Side-chain swaps in an antibody Fv against nucleoid-associated protein THC_1489

The starting design is an antibody Fv with no dependable predicted placement on its target, the nucleoid-associated protein THC_1489 from Caldimicrobium. All structures and outcomes described here are computed predictions rather than measurements.

Target sequence: MQLPKELQKLFKEVQRMQKKMEETTKALEEKTVTVQVGGGMVKVTANGRQEILAIEVEEELLKPEEREMLQDLIVAGVNEALKKVKVMMEEEMAKITGGLALPPGFKLPGF

Starting heavy and light chains: VH: QVKLVESGGGVVQPGRSLRLSCEASGFKVKKYNMHWVRQAPGKGLEWVAVIERSEGKEYYADSVKGRFTISRDNSKNTVFMQMDSLRAEDTAVYYCHRNVWRGKKRLHYWGQGTLVTVSS VL: DIQMTQSPSTLSASVGDRVTITCRASQFIHYHLAWYQQKPGKAPKLLIYKYKKLESGVPSRFSGSGSETHFTLTISSLQPDDVATYYCQETLRSEWTFGQGTKVEIK

Here is the predicted structure of the unmutated complex.
Amino acid sequence: MQLPKELQKLFKEVQRMQKKMEETTKALEEKTVTVQVGGGMVKVTANGRQEILAIEVEEELLKPEEREMLQDLIVAGVNEALKKVKVMMEEEMAKITGGLALPPGFKLPGF
Amino acid sequence: QVKLVESGGGVVQPGRSLRLSCEASGFKVKKYNMHWVRQAPGKGLEWVAVIERSEGKEYYADSVKGRFTISRDNSKNTVFMQMDSLRAEDTAVYYCHRNVWRGKKRLHYWGQGTLVTVSS
Amino acid sequence: DIQMTQSPSTLSASVGDRVTITCRASQFIHYHLAWYQQKPGKAPKLLIYKYKKLESGVPSRFSGSGSETHFTLTISSLQPDDVATYYCQETLRSEWTFGQGTKVEIK
Repeated sequence: MQLPKELQKLFKEVQRMQKKMEETTKALEEKTVTVQVGGGMVKVTANGRQEILAIEVEEELLKPEEREMLQDLIVAGVNEALKKVKVMMEEEMAKITGGLALPPGFKLPGF
Repeated sequence: QVKLVESGGGVVQPGRSLRLSCEASGFKVKKYNMHWVRQAPGKGLEWVAVIERSEGKEYYADSVKGRFTISRDNSKNTVFMQMDSLRAEDTAVYYCHRNVWRGKKRLHYWGQGTLVTVSS
Repeated sequence: DIQMTQSPSTLSASVGDRVTITCRASQFIHYHLAWYQQKPGKAPKLLIYKYKKLESGVPSRFSGSGSETHFTLTISSLQPDDVATYYCQETLRSEWTFGQGTKVEIK
């Protein structure tokens, strides 16, 4: 295909950006985020692949009468950790795109 | 007898710096999330910053991010807030605060506050 | 990024009236909501924690209620000592958010 030189340059720039985004996504997959909820009663760690790696619970929540609070804080902590991972990924990708719209058919990793 | 005493407030011109101190007694600051909350004259409460227990991860309100730094010195049992590039909108009473769940009671403590006035 | 919307901003009532203040969270906060009372020139005082639990030493005319994102502070019979500004606060996360405040006055 013989495209005008200006379109060929644009296409190459988009391809370079896409490759850089893929490389950045791969580097961030192992990066972790730790959050705490309930004044530190529950801490949750997640990675860029959105896997939960650890949940730490204060001893006060391990009593039978605290079952409901424990369950509530685990749910909240997991959701908060995954949200912060998603925000981290979005922010790093925005640096690469400079906020530019991608041509149709191109997708941002992790979106 | 838990007590928090803030100090370091004063009158300063815009663009200058101040360092606030919060001296704690009756508990160890390392063991609790420690917060700064401010209140502009005639306005509501605004959360400013936290230093988390133990590892000391820091979070800031967007209005102060990049200008304010919370820290602590465990040997002095004191929390600090370094306030750089102060603006008129930073004029407020600044409170140090501990709020943590322990057992059946929610324990919380406020200091008396320290006034920061930023004006020409 | 939780937002707390409190209403009304100002409330005037007579001694003995039932007073209701509302607070809405922008997302589910697992009932980790506190209510504070602040009188002029004083630091805030905790009234209610875990949305409905009354702090020690707080008069029983104060009560808290709510559902997933809607919370209410009620004063069953307003007293002159209750003239103050009231704040709700999300307490689940380390990054706190306060409501805008409600000033309660006597007519």

Residues are numbered sequentially along each chain rather than by an antibody convention, and binder residues are marked heavy or light. Each candidate is built on and compared with the baseline, the best design so far.

Heavy R102V, in CDR-H3, ranks better than the starting design. With arginine the binder has no settled position, whereas the valine rests against M69 on a target helix. A compact hydrophobic group plausibly suits this methionine better than a long, charged one. The candidate becomes the baseline.

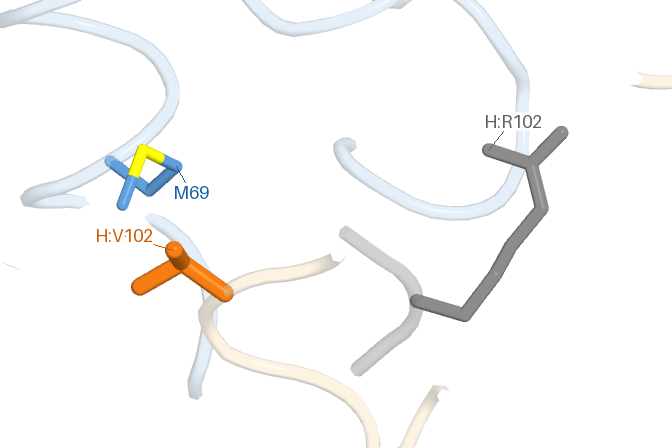
Heavy R102V near target M69, with the old binder laid onto the new pose and the old side chain in gray, the new one in orange and target residues in blue. In every panel, a dashed line is a polar contact in that particular model; the text follows the consensus of the predictions, so the two can differ.

Heavy N99S, also in CDR-H3, leaves the ranking about level. The asparagine only grazes the target loop at G38 and G39, and the shorter serine makes no lasting contact. That glancing touch appears to contribute little, and the baseline is unchanged.

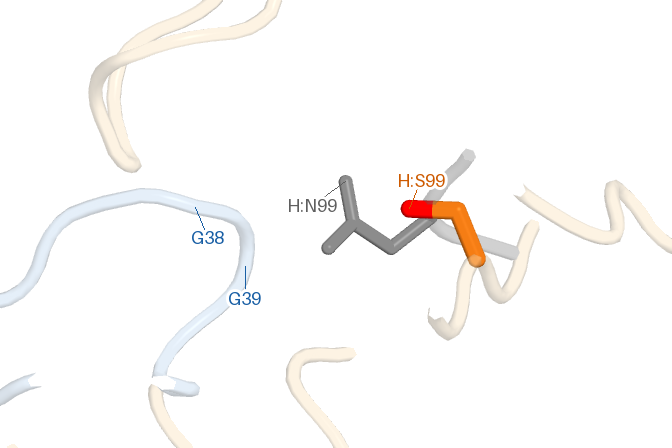
Heavy N99S with target G38 and G39.

The candidate with heavy N33F, in CDR-H1, ranks worse. The asparagine lies against target G39, but with phenylalanine the binder can no longer be placed reliably. A glycine-rich loop presents mostly backbone, which may accommodate a small polar group more readily than a bulky ring. The asparagine stays.

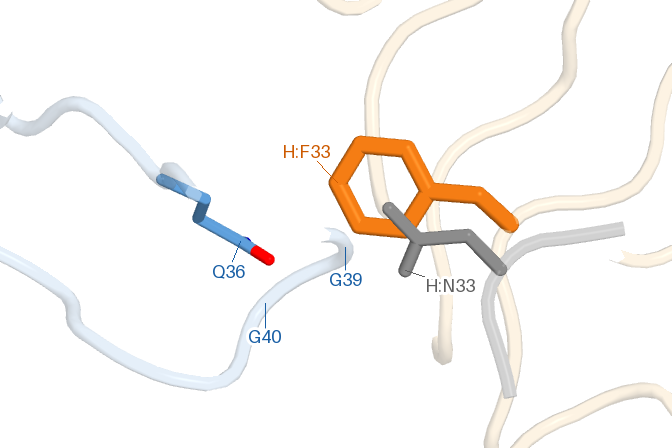
Heavy N33F with target Q36, G39 and G40.

Heavy R106G and light H30Y together rank about the same as the baseline. Heavy position 106, in CDR-H3, has no persistent contact with either residue. In CDR-L1, the histidine lies against target V75 and A76, while the tyrosine shifts along the helix to A76 and N79. Heavy R53 loses a hydrogen bond to the backbone of target G40, and light R93 is no longer close to the like charge of target K84. Gains and losses may cancel, and neither swap is kept.

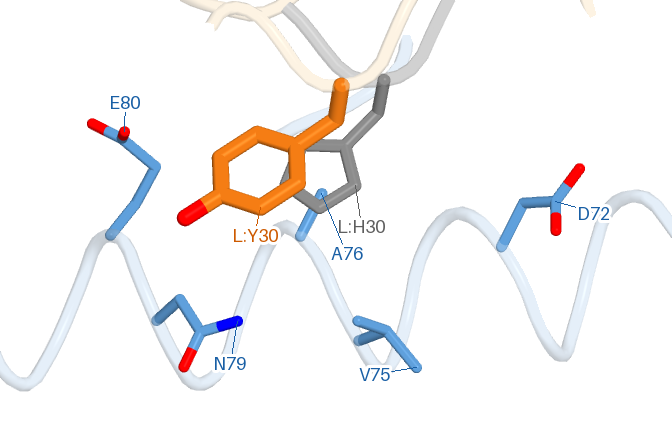
Light H30Y with target D72, V75, A76, N79 and E80.

With light H32F, in CDR-L1, the design ranks better. The histidine hydrogen-bonds to target D72 and touches L73. Phenylalanine gives up that bond but lies across target M69, D72 and L73, suggesting that nonpolar coverage of this helix face is worth more. Light H30 also loses contact with target V75, and light R93 sheds its close approach to target K84. The swap joins the baseline.

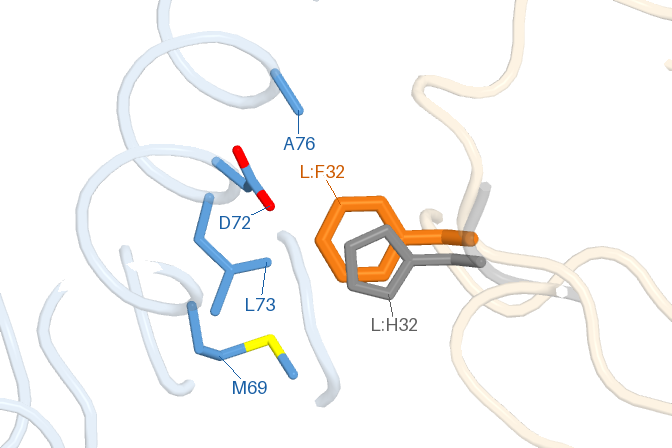
Light H32F with target M69, D72, L73 and A76.

Light R93G, in CDR-L3, ranks far worse. The arginine forms a salt bridge with target E80, and the glycine variant has no dependable docking position. Glycine removes the positive charge and makes the backbone more flexible, either of which could unsettle the loop. The arginine is retained.

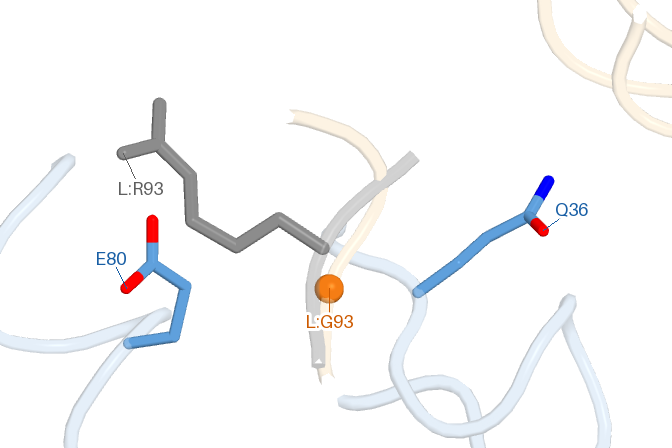
Light R93G with target Q36 and E80.

Combining heavy E52Q with light H30Y gives a candidate that ranks far worse. In the baseline, heavy E52 in CDR-H2 sits against target Q36 and hydrogen-bonds to it, while light H30 meets target A76 and N79. The candidate's placement is too uncertain to show what replaces these contacts, and the drop cannot be assigned to either swap alone. Both are set aside.

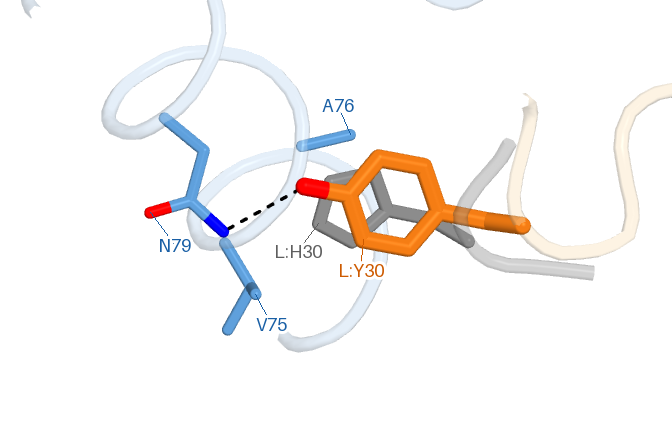
Light H30Y with target V75, A76 and N79.

Light L92Q, in CDR-L3, also ranks far worse. The leucine nestles against V37 on a target strand and A76 on the helix, and its backbone hydrogen-bonds to that of target G38. With glutamine, no reliable arrangement emerges. A polar amide is probably a poor match for those two nonpolar side chains, and the leucine remains.

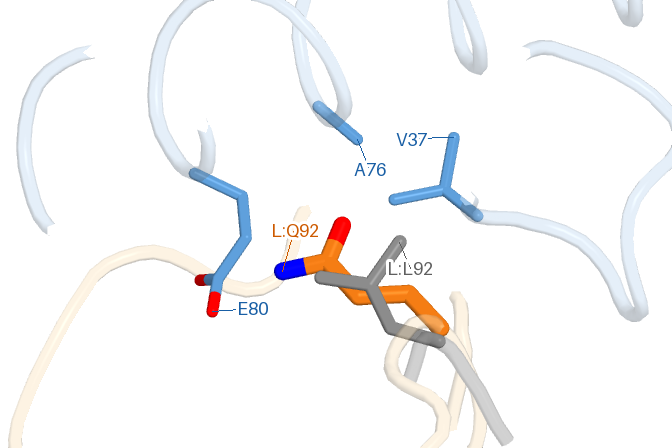
Light L92Q with target V37, A76 and E80.

The light E95P candidate ranks far worse than the baseline. This CDR-L3 glutamate has no consistent target contact, yet proline leaves the binder's position unresolved, so direct contacts do not explain the result. Proline restricts the backbone and may distort the loop carrying light L92 and light R93. The swap is dropped.

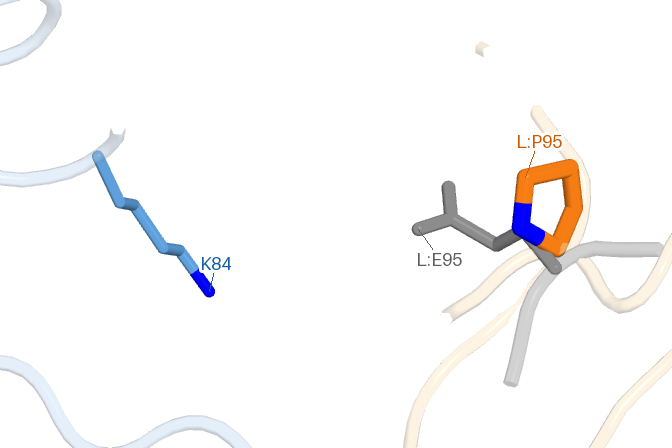
Light E95P with target K84.

Heavy E52Q, heavy G103K and heavy K104S, made together, rank far worse. Beforehand, heavy E52 hydrogen-bonds to target Q36, and in CDR-H3 heavy G103 skims target E60 and E66 while heavy K104 sits near the like charge of target K63. Adding a lysine beside two glutamates and removing one beside a lysine looks electrostatically sensible, but the model finds no firm placement. The individual effects cannot be separated, and none of the swaps is kept.

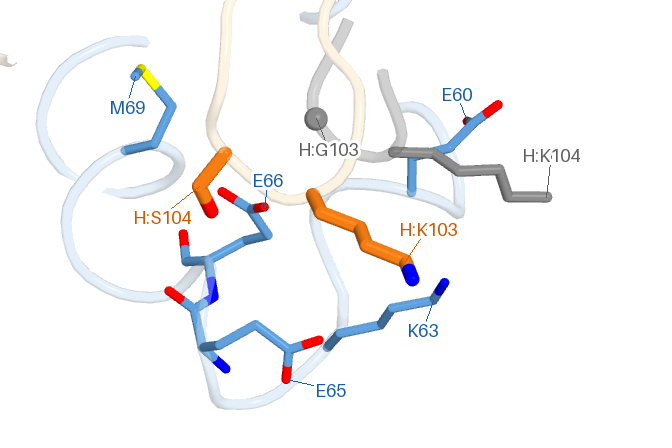
Heavy G103K and heavy K104S near target E60, K63, E65, E66 and M69, with the variant laid onto the earlier design's pose.

Heavy K104Y ranks worse. The swap removes the positive charge near target K63 and sets a ring against target M69, but heavy V102 loses its contact with target M41. The tyrosine may gain its place at the expense of the rest of CDR-H3, so the lysine stays.

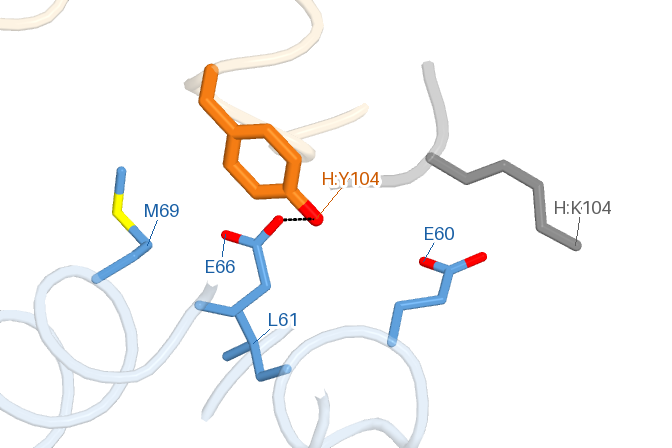
Heavy K104Y near target E60, L61, E66 and M69, with the old binder laid onto the new pose.

Heavy S54K paired with light T91N ranks better. In CDR-H2, a serine with no regular partner becomes a lysine that forms a salt bridge with target E58. In CDR-L3, the threonine brushes target G38, whereas the asparagine has no stable contact. Heavy W101 gains contact with target G39 and heavy R53 is no longer near the like charge of target K43, although light R93 loses its bridge to target E80. The new charge pair is a plausible contributor, but neither swap is tested alone. Both enter the baseline.

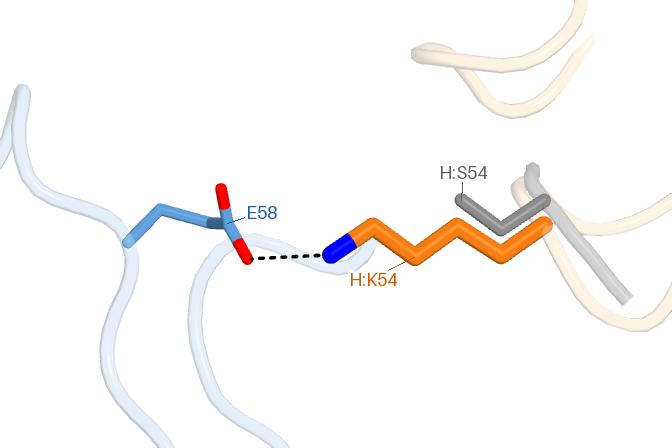
Heavy S54K with target E58.

A candidate carrying heavy E52Q, light H30Y and light S94N ranks better. Heavy E52, which in this baseline merely rests against target Q36, becomes a glutamine that hydrogen-bonds to it. Light N94 in CDR-L3 bonds to the same residue, which the serine hardly reaches. Amides can both donate and accept hydrogen bonds, making them natural partners for a glutamine. Light Y30 keeps the histidine's contacts with target A76 and N79 and extends to E80, with which it forms a hydrogen bond.

Elsewhere, heavy R53 gains a salt bridge to target E60 and loses its bond to the target G40 backbone, and light R93 recovers its bridge to target E80. Heavy N33 trades its bond to target Q36 and its packing against G39 for a bond to the G39 backbone. Heavy E52Q and light H30Y fared poorly as a pair earlier, so their effect seems to depend on light S94N, the intervening swaps, or both. All three are carried forward.

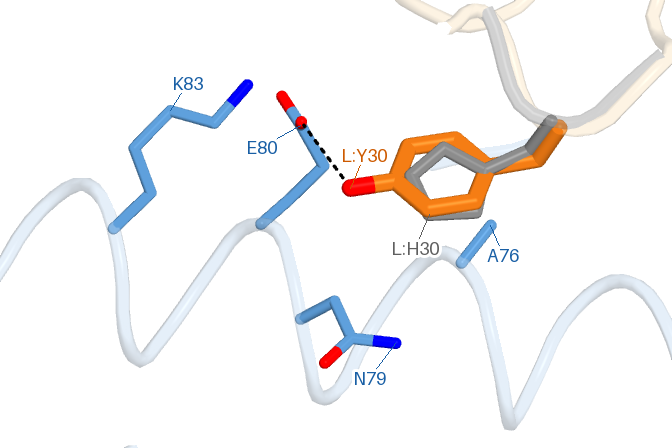
Light H30Y with target A76, N79, E80 and K83.

On this baseline, light R93G ranks worse. The arginine bridges to target E80 despite lying near the positive charge of target K83, while glycine makes only faint contact with target Q36 and G39. Light K50 gains a salt bridge to target E68, but heavy V102 loses target L61 and light Q27 loses its hydrogen bond to target K83. Arginine is thus preferred to glycine in both backgrounds, and it stays.

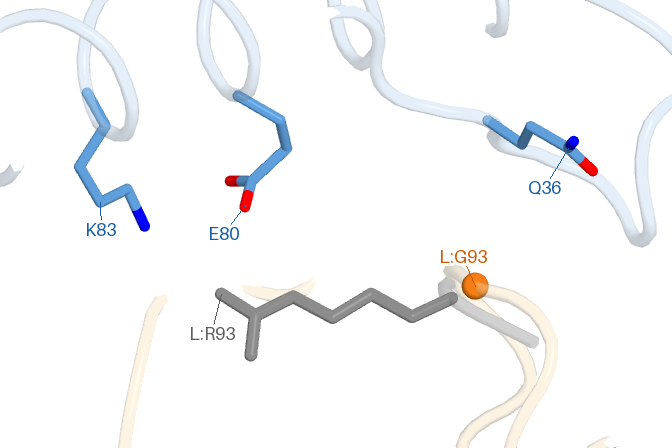
Light R93G with target Q36, E80 and K83.

Light F32L ranks worse as well. Phenylalanine covers target D72 and L73, while leucine reaches only L73. Light K50 picks up target M69, but light Q27 loses its bond to target K83, and light L92 loses both target V37 and its backbone bond to G38. Hydrophobicity alone seems insufficient here, and the broad ring may help seat the neighboring loop. The phenylalanine is retained.

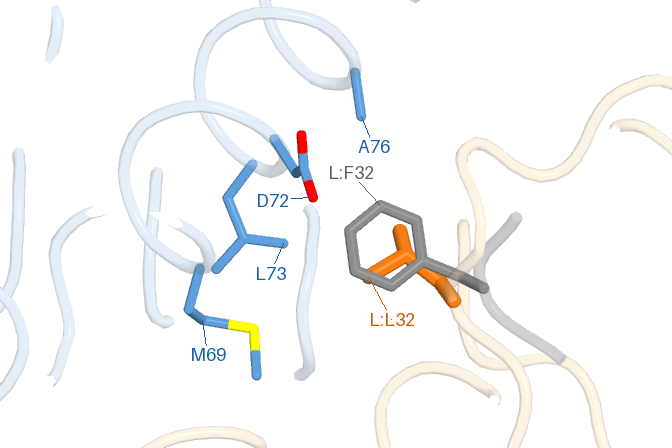
Light F32L with target M69, D72, L73 and A76.

Heavy K30R, in CDR-H1, makes no appreciable difference to the ranking. Neither side chain engages the target consistently, and the charge is conserved. The baseline stands.

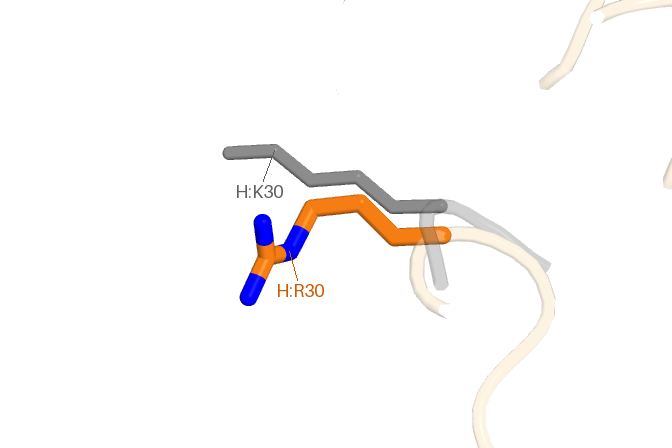
Heavy K30R, with no target residue close enough to be drawn.

Heavy R106K ranks about even with the baseline. The arginine lightly touches target E66 and M69, and the lysine grazes only E66. This position appears peripheral, and the swap is not adopted.

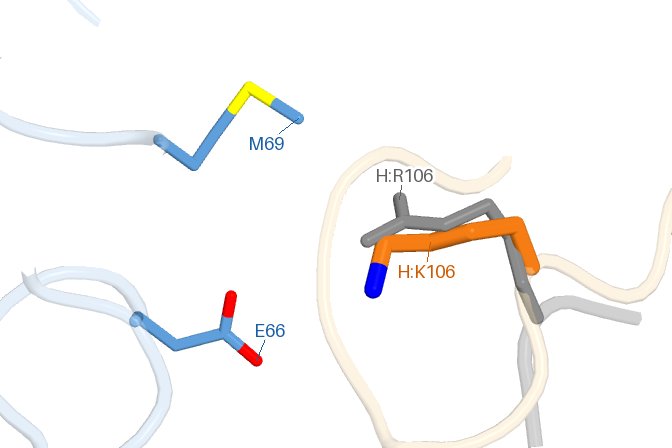
Heavy R106K with target E66 and M69.

The best design overall carries heavy E52Q, S54K and R102V with light H30Y, H32F, T91N and S94N. It ranks far better than the start, and its predicted interface is moderately confident.

Final heavy and light chains: VH: QVKLVESGGGVVQPGRSLRLSCEASGFKVKKYNMHWVRQAPGKGLEWVAVIQRKEGKEYYADSVKGRFTISRDNSKNTVFMQMDSLRAEDTAVYYCHRNVWVGKKRLHYWGQGTLVTVSS VL: DIQMTQSPSTLSASVGDRVTITCRASQFIYYFLAWYQQKPGKAPKLLIYKYKKLESGVPSRFSGSGSETHFTLTISSLQPDDVATYYCQENLRNEWTFGQGTKVEIK

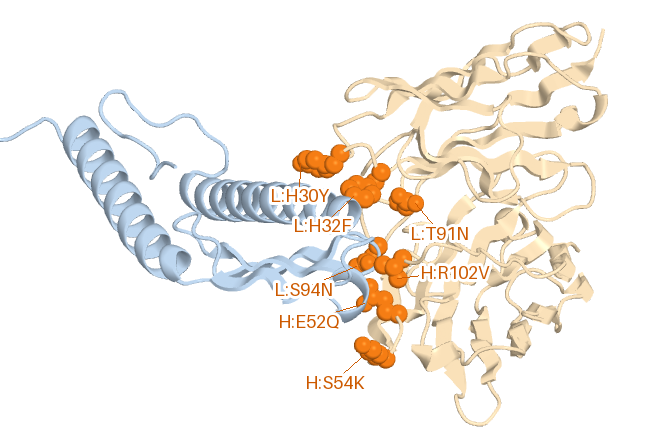
The whole final complex, with the target in pale blue, the binder in pale orange and side chains that differ from the start as orange spheres.

The predictions favor a binder with hydrophobic side chains spanning the target's helix face and its glycine-rich loop. Light F32 covers target D72 and L73, where phenylalanine outranks both histidine and leucine. Light L92 meets target V37 and bonds to the G38 backbone, and heavy W101 lies against target G38, M41 and M69. The compact heavy V102, preferred to arginine, ends up against target E60, L61 and E66.

Around this core, the modelled interface pairs positive charges with the target's acidic residues: heavy R53 with E58 and E60, heavy K54 with E58, light K50 with D72, light K53 with E68, and light R93 with E80. Of these, only light R93 is tested by a single swap. Neutral polar groups supply hydrogen bonds, with heavy Q52 and light N94 at target Q36, heavy N33 at the target G39 backbone, light Y30 at target E80 and light Q27 at target K83. The support for heavy Q52, light Y30 and light N94 applies to them as a set.

The predictions disfavor phenylalanine at heavy 33 and tyrosine at heavy 104, along with glutamine at light 92, glycine at light 93 and proline at light 95, three swaps that mark CDR-L3 as especially sensitive. The swaps tried at heavy 30, 99 and 106, on or beyond the edge of the interface, offer no predicted advantage.